# Side-chain changes in a minibinder against ComJ

The target is competence protein J (ComJ) from Pseudomonadota.

Target sequence: MATTVGLEVSYGQLAVFASSLKQPFNDWTDQHVSQGFAWRPGSVSFRTMVEAGRHSIEIDVANHVGAIHADVVRVIEVPFESPADGAVEVGSIAETVPLSLPPGSFLLRCEFLQPAGGAGERVRLTFAKKDAPRFAVVRADPELSASGELLTTAQPAPG

Starting binder sequence: MKELFEKRLKKLAEVSPELAEKARKYKEEYIKRFEEEGSKHGEELIYINLESVLQTYKRELRKAQ

Here is the predicted structure of the unmutated complex.
Amino acid sequence: MATTVGLEVSYGQLAVFASSLKQPFNDWTDQHVSQGFAWRPGSVSFRTMVEAGRHSIEIDVANHVGAIHADVVRVIEVPFESPADGAVEVGSIAETVPLSLPPGSFLLRCEFLQPAGGAGERVRLTFAKKDAPRFAVVRADPELSASGELLTTAQPAPG
Amino acid sequence: MKELFEKRLKKLAEVSPELAEKARKYKEEYIKRFEEEGSKHGEELIYINLESVLQTYKRELRKAQ
């Protein structure tokens, strides 16, 4: 069953991370911005389509990812290992909500949808169980320039 | 981004001048880093990273009660 949350994004990123991390956020480089995400074990930050604004985030936990609909303009997939306590947070860096996720290996798909009828920004996050999830920019938009190899590591933001 | 960061830095300084000074030093470091690298995304990189620092301090302060 999918859950939808409304969040205010103010610095161009959404975050998904294990609640236990002392420094949950990532140090962004040019390559990270160009490819649309910064990832390390336990923490991913996704560049949003707009720098700031209201976002509606649909969160789903599933056995498989589905077909990508025509109204989706950016799709990024990354591995995400859910911790033993299943305690995860999702949201902007200023406001997050708790998510209880079964422990184990997931493919995390982040989809940015075309806004509909004056609604704000729409994002769909799907955690799909998968033994060997991979990194991919499955659908890029003109703001991404992820040519070449993806940078699949990041340093924690300094603290 | 810049105006919001400065607003949040002022509020942080009211609670913890020490953490606010650390954040200010990171700002100097990020500006220098982007100058040296010839950053493609420039100012976006400065403030996206600085807000991560500020929000980390905000989380630390909440936990420290």

All structures and binding outcomes described here are computed rather than measured.

1. The effect of Y57R/R59K on predicted binding is strongly detrimental. Both sites lie in the binder's third helix. Y57 rests against target G159 and hydrogen-bonds to its backbone, whereas arginine finds no lasting partner. K59 keeps the salt bridge to target E89 and the contact with P24, but lacks arginine's broad, flat end and leaves F17 and F25. The starting design remains the template.

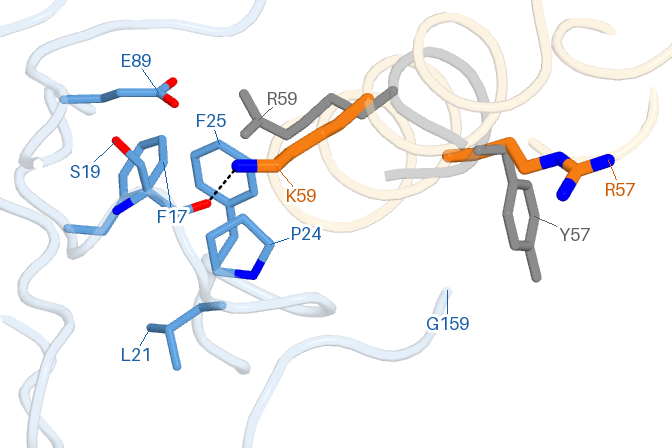
Y57R/R59K near target F17, P24, F25, E89 and G159, with old side chains gray, new ones orange and target residues blue. These views use one predicted model apiece and draw its polar contacts as dashes; the discussion ignores those that don't recur across predictions.

2. What is modeled in this case is E44F/Q55E, and it appears to enhance binding. In the third helix, position 44 trades a salt bridge with target R47 for an aromatic ring against target G12, V33 and E51. E55 touches target F25, I93 and A94, just as glutamine does. The added nonpolar contact is a plausible cause, although neither change is tested alone. This variant becomes the template.

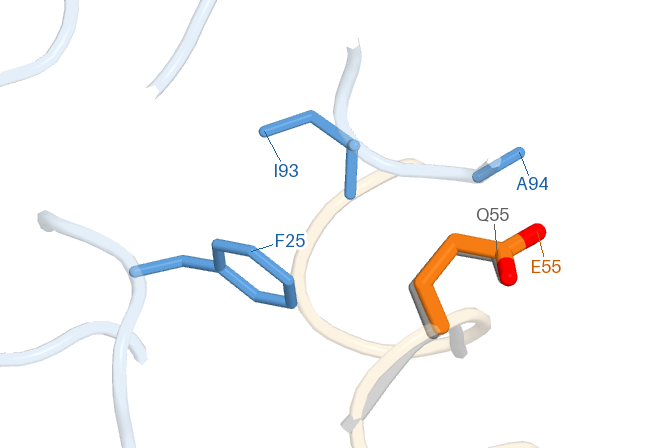
Q55E beside target F25, I93 and A94.

3. The L4E/F5Y/E28K variant's predicted grip on the target is tighter than before. In the first helix, L4 lies against target Y11 and F5 makes a backbone hydrogen bond to it; neither replacement holds a steady contact. Position 28, in the second helix, stays clear of the target. Binder Y30 settles against target D27, but the contacts do not readily explain the gain. All three changes are carried forward.

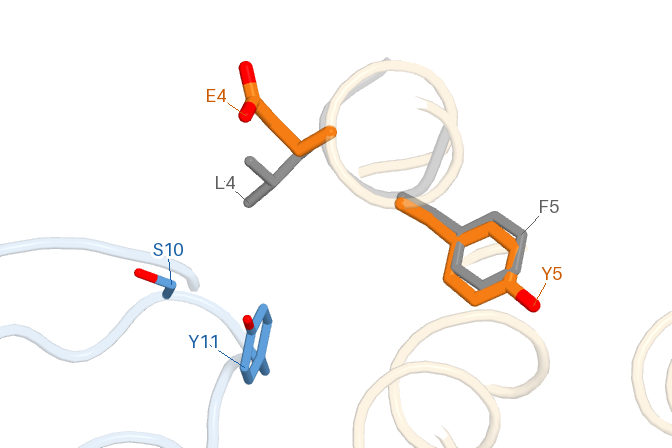
L4E/F5Y beside target S10 and Y11.

4. The computed effect of R8H/E51A/E60Q is favorable. Histidine in the first helix gives up R8's hydrogen bond to target Y11 and only grazes it. In the third helix, A51 preserves glutamate's contact with that ring, and position 60 remains at the fringe of target G159. Binder E4 now meets target S10. Removing charged groups beside Y11 may lower the cost of shedding water. This variant is the new template.

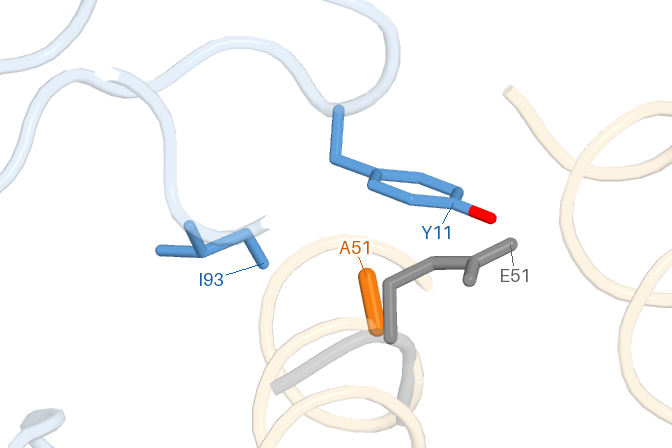
Binder E51A beside target Y11 and I93.

5. Modeling M1N/E4F suggests that it impairs binding. At the binder's N-terminus, asparagine retains methionine's contact with target Y11 and adds a hydrogen bond to target E51. F4 covers target S10 and Y11 as glutamate does. Since no contact is lost, the decline has no evident explanation at the interface. The template is kept.

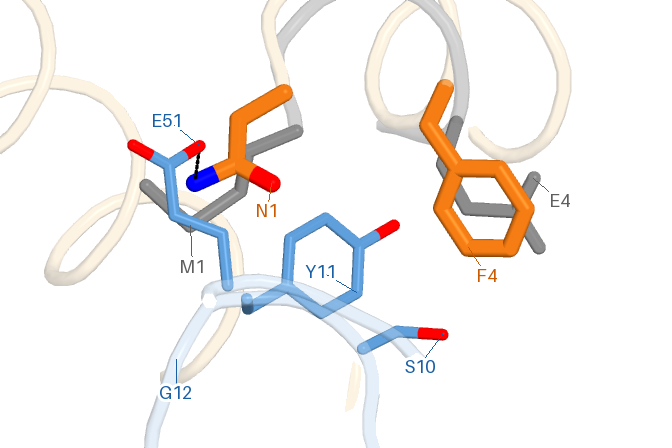
M1N/E4F near target S10, Y11, G12 and E51.

6. With Y30F/A51E/L54M, the modeled grip is much looser than before. F30, in the second helix, still meets target P158 but has no hydroxyl to donate to D27. Binder E51 gains a hydrogen bond to target Y11, while position 54 loses its faint touch there. The missing bond to D27 and the restored charge are both possible causes. The changes are discarded.

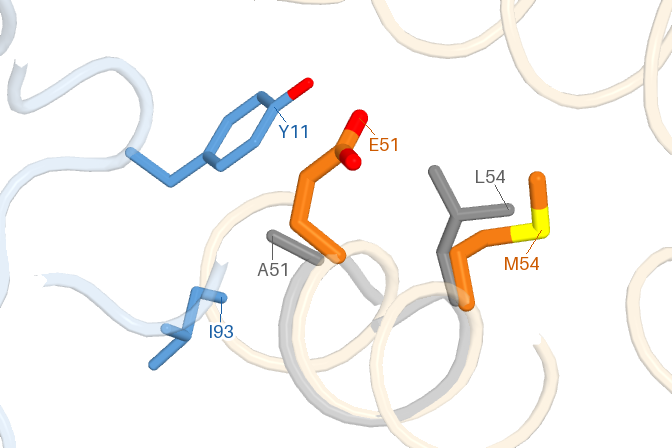
A51E/L54M near target Y11 and I93.

7. The predicted effect of E4H/S39A/E55F is detrimental. H4 adds a hydrogen bond to target Y11, but alanine in the loop before the third helix cannot reproduce serine's bond to target D30. F55 keeps target Y11, I93 and A94 while leaving F25, so the larger ring brings no wider coverage. The template stands.

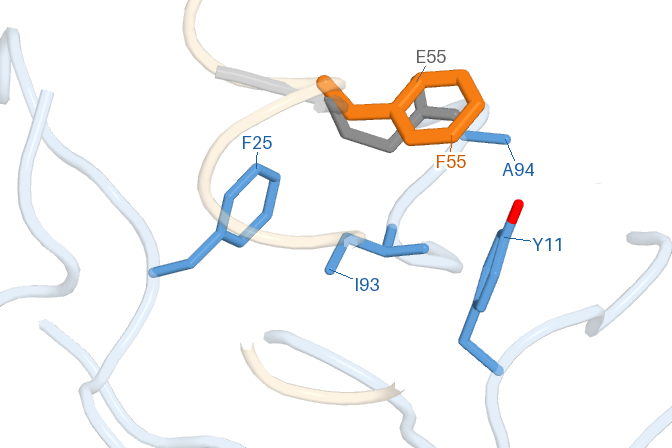
E55F with target Y11, F25, I93 and A94.

8. Modeled next is Y30Q/E55D/K63I, which appears to impair binding severely. Q30 loses both the hydrogen bond to target D27 and the ring contact with P158. D55 has glutamate's charge but is one methylene shorter, and no longer meets target Y11 or A94. Near the end of the third helix, I63 drops lysine's marginal contact with target S19 and L21. None is retained.

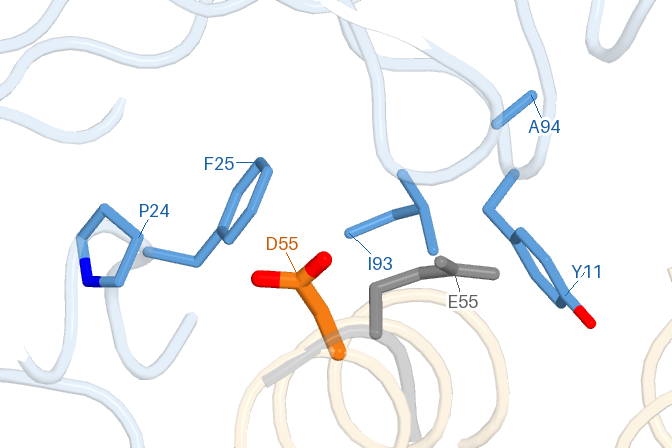
E55D with target Y11, P24, F25, I93 and A94.

9. The L45N/S52A/E55R variant's computed grip is far looser than before. L45 fits against target W28, T29 and D30, a surface that the smaller, polar asparagine only skims. A52 stays beside target F25 but cannot hydrogen-bond to Q13. R55 bonds to the backbone of target I93 while giving up Y11 and A94. With losses all along the third helix, no single cause stands out. The template is unchanged.

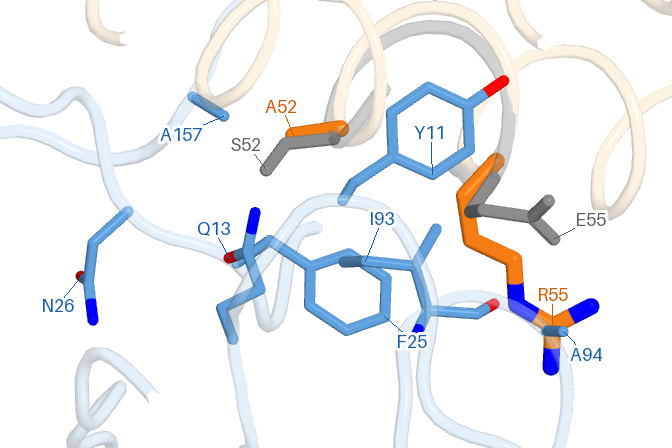
S52A/E55R near target Y11, Q13, F25, I93 and A94.

10. The effect of Y5W/R33N/E55Y is predicted to be strongly detrimental. W5 lies against target Y11 and makes a backbone hydrogen bond to it, where tyrosine hardly reaches. In the second helix, the short, neutral N33 forfeits the salt bridge with target D27, and Y55 leaves target F25. Extra contact at Y11 seemingly cannot offset these losses. The variant is set aside.

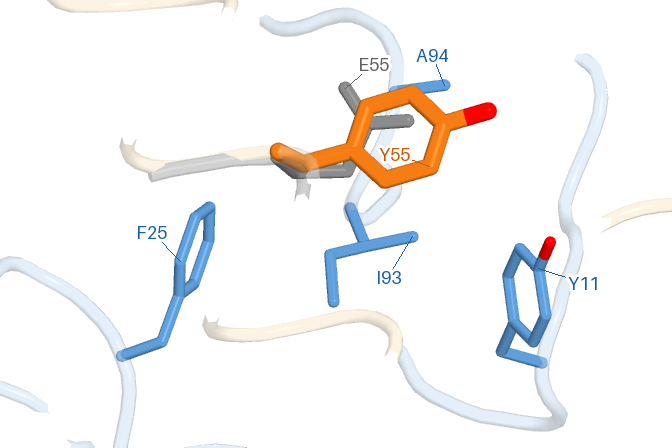
E55Y beside target Y11, F25, I93 and A94.

11. In the model, E4S/E55D appears to weaken binding greatly. S4 exchanges contact with target S10 for a backbone hydrogen bond to Y11. D55 again falls short of target Y11 and A94, and binder S52 loses its bond to target Q13. The recurrence suggests that negative charge at position 55 is not enough without sufficient reach. The template stays.

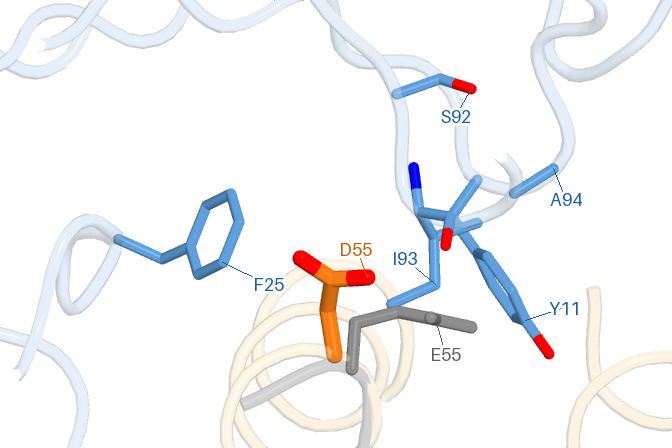
E55D near target Y11, F25, S92, I93 and A94.

12. The predicted grip of E55Y/Y57M is much looser than the template's. This time Y55 lies against target P24, F25 and I93, abandoning Y11 and A94. Binder R59 comes away from target F17 and P24, perhaps crowded by the ring. Flexible M57 only brushes target G159, where tyrosine offers a flat face. Neither change is kept.

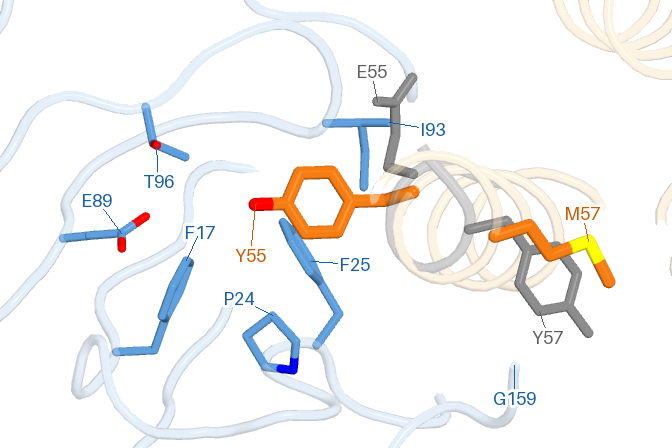
E55Y/Y57M near target F17, P24, F25, I93 and G159.

13. The modeled effect of E55S/R59Y is highly unfavorable. Small S55 touches target F25 and I93 but misses Y11 and A94. Y59 keeps target F17 and P24 and hydrogen-bonds to E89 and the S19 backbone, yet loses F25 and the salt bridge. Arginine may suit this site because it combines a positive charge with a broad surface. The template is retained.

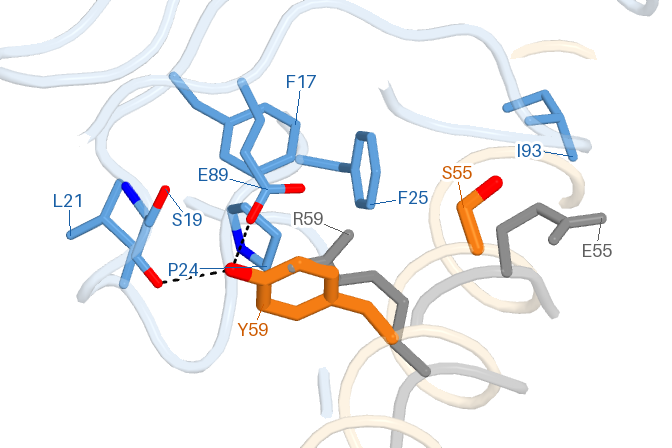
E55S/R59Y among target F17, S19, P24, F25, E89 and I93.

14. What is modeled here is Y5E/Y26D/F44L, and it appears to impair binding sharply. Position 5 remains marginal to target Y11, and L44 meets target V33 and E51 as phenylalanine does. The clearest loss is in the second helix, where D26 cannot replace tyrosine's contact with target P158. Aromatic rings pair well with proline, so this loss probably contributes. The changes are dropped.

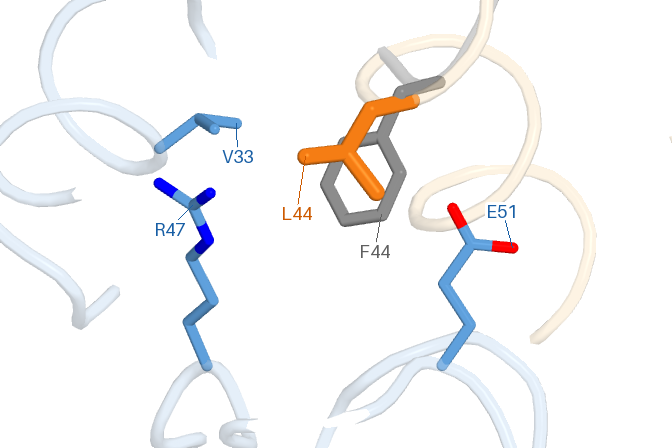
F44L beside target V33, R47 and E51.

15. The E4K/Y26R variant's predicted grip is about as tight as before. K4 preserves the contacts with target S10 and Y11 despite the charge reversal. R26 stays against target P158 and adds a hydrogen bond to the G159 backbone. Set beside Y26D, this suggests that position 26 needs enough size to reach the proline, but not necessarily a ring. The template is not replaced.

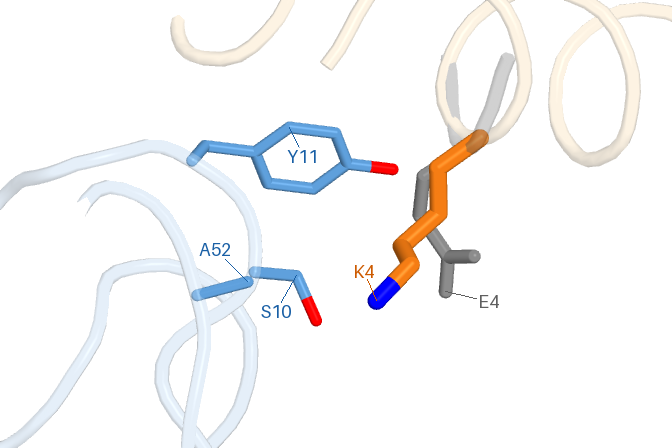
E4K near target S10, Y11 and A52.

16. The computed effect of R33L/N49Q is detrimental. Uncharged L33 loses the salt bridge to target D27. In the third helix, the longer Q49 keeps asparagine's hydrogen bond to the target W28 backbone and adds one to D27, but no longer nestles against W28. The new neutral bond may be a poor substitute for the ion pair. The template stands.

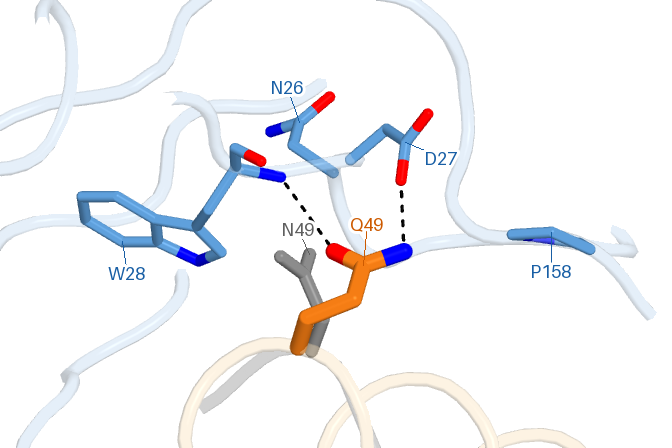
N49Q with target N26, D27, W28 and P158.

17. When Y5F/L45P is modeled, binding appears greatly impaired. F5 gains a backbone hydrogen bond to target Y11. P45 touches target V33 in place of leucine's W28, T29 and D30, and binder H41 loses its backbone bond to D30. Proline lacks an amide hydrogen and may also distort the third helix. The variant is discarded.

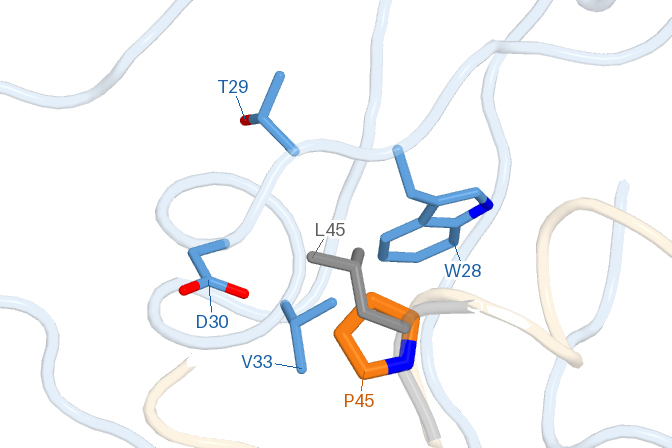
L45P near target W28, T29, D30 and V33.

18. For Y5F/N49W, the expected grip is far looser than before. Position 5 stays at the edge of target Y11. W49 abandons target W28 for P158, lying against it and bonding to its backbone. Meanwhile binder Y26 loses target P158, and binder R33 its salt bridge with target D27, suggesting that the bulky indole displaces its neighbors. The template is kept.

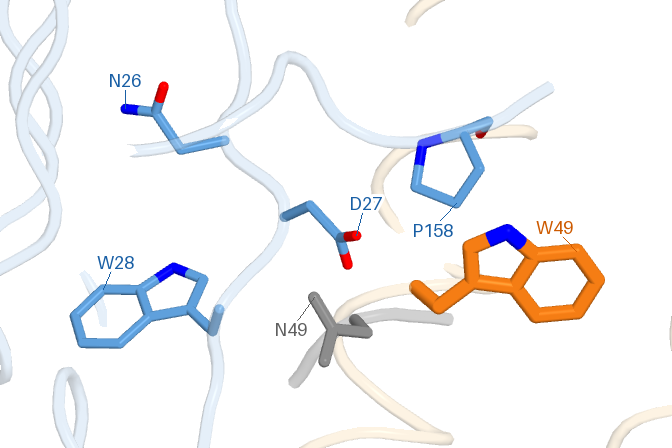
N49W with target N26, D27, W28 and P158.

19. The effect of K40P/E55F/R59K on predicted binding is strongly detrimental. Proline in the loop touches target D30 but cannot donate the backbone hydrogen bond that K40 supplies. F55 again leaves target F25. K59 keeps the salt bridge to target E89 but loses F17, and binder R33 parts from target D27. These changes are not adopted.

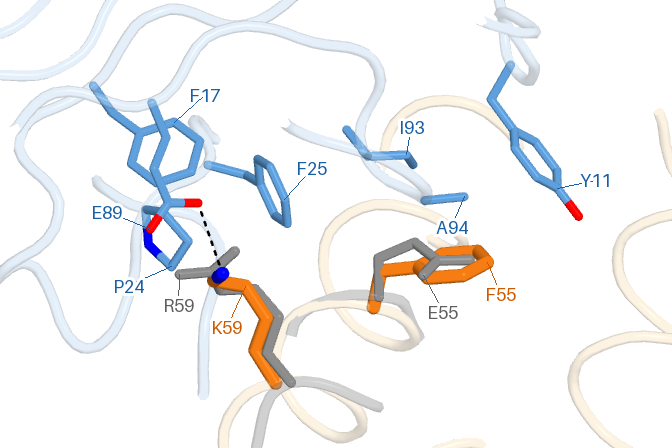
E55F/R59K among target Y11, F17, P24, F25, E89, I93 and A94.

The best design is the template established by variant 4. It carries L4E/F5Y/R8H/E28K/E44F/E51A/Q55E/E60Q, has a confidently modeled interface, and is predicted to bind far better than the starting design.

Final binder sequence: MKEEYEKHLKKLAEVSPELAEKARKYKKEYIKRFEEEGSKHGEFLIYINLASVLETYKRQLRKAQ

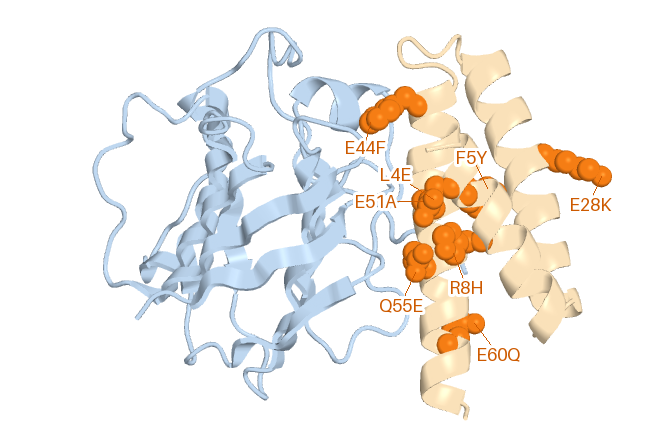
The final complex, with the target pale blue, the binder pale orange and side chains that differ from the start shown as orange spheres.

Because every variant combines changes, the preferences of individual positions are inferences. The predictions favor an interface centered on the binder's third helix: phenylalanine at 44 against target V33 and E51, leucine at 45 and isoleucine at 48 against target W28, and compact hydrogen-bonding residues, N49 and S52, facing the target W28 backbone and Q13. Binder position 51 does well as alanine beside target Y11. At 55, glutamate spans target F25, I93 and A94, whereas every shorter, aromatic or basic replacement loses F25 or A94. Tyrosine at 57 covers target G159, and arginine at 59 joins target F17, P24 and F25 to a salt bridge with E89.

The predictions also favor keeping partners for target D27 and D30: the binder's Y30 hydroxyl and R33 charge for the first, and the S39 hydroxyl and the K40 and H41 backbone for the second. Binder position 26 calls for a large side chain against target P158. They disfavor proline at 40 or 45, bulk at 49, and giving up any of these contacts for extra hydrogen bonds to target Y11.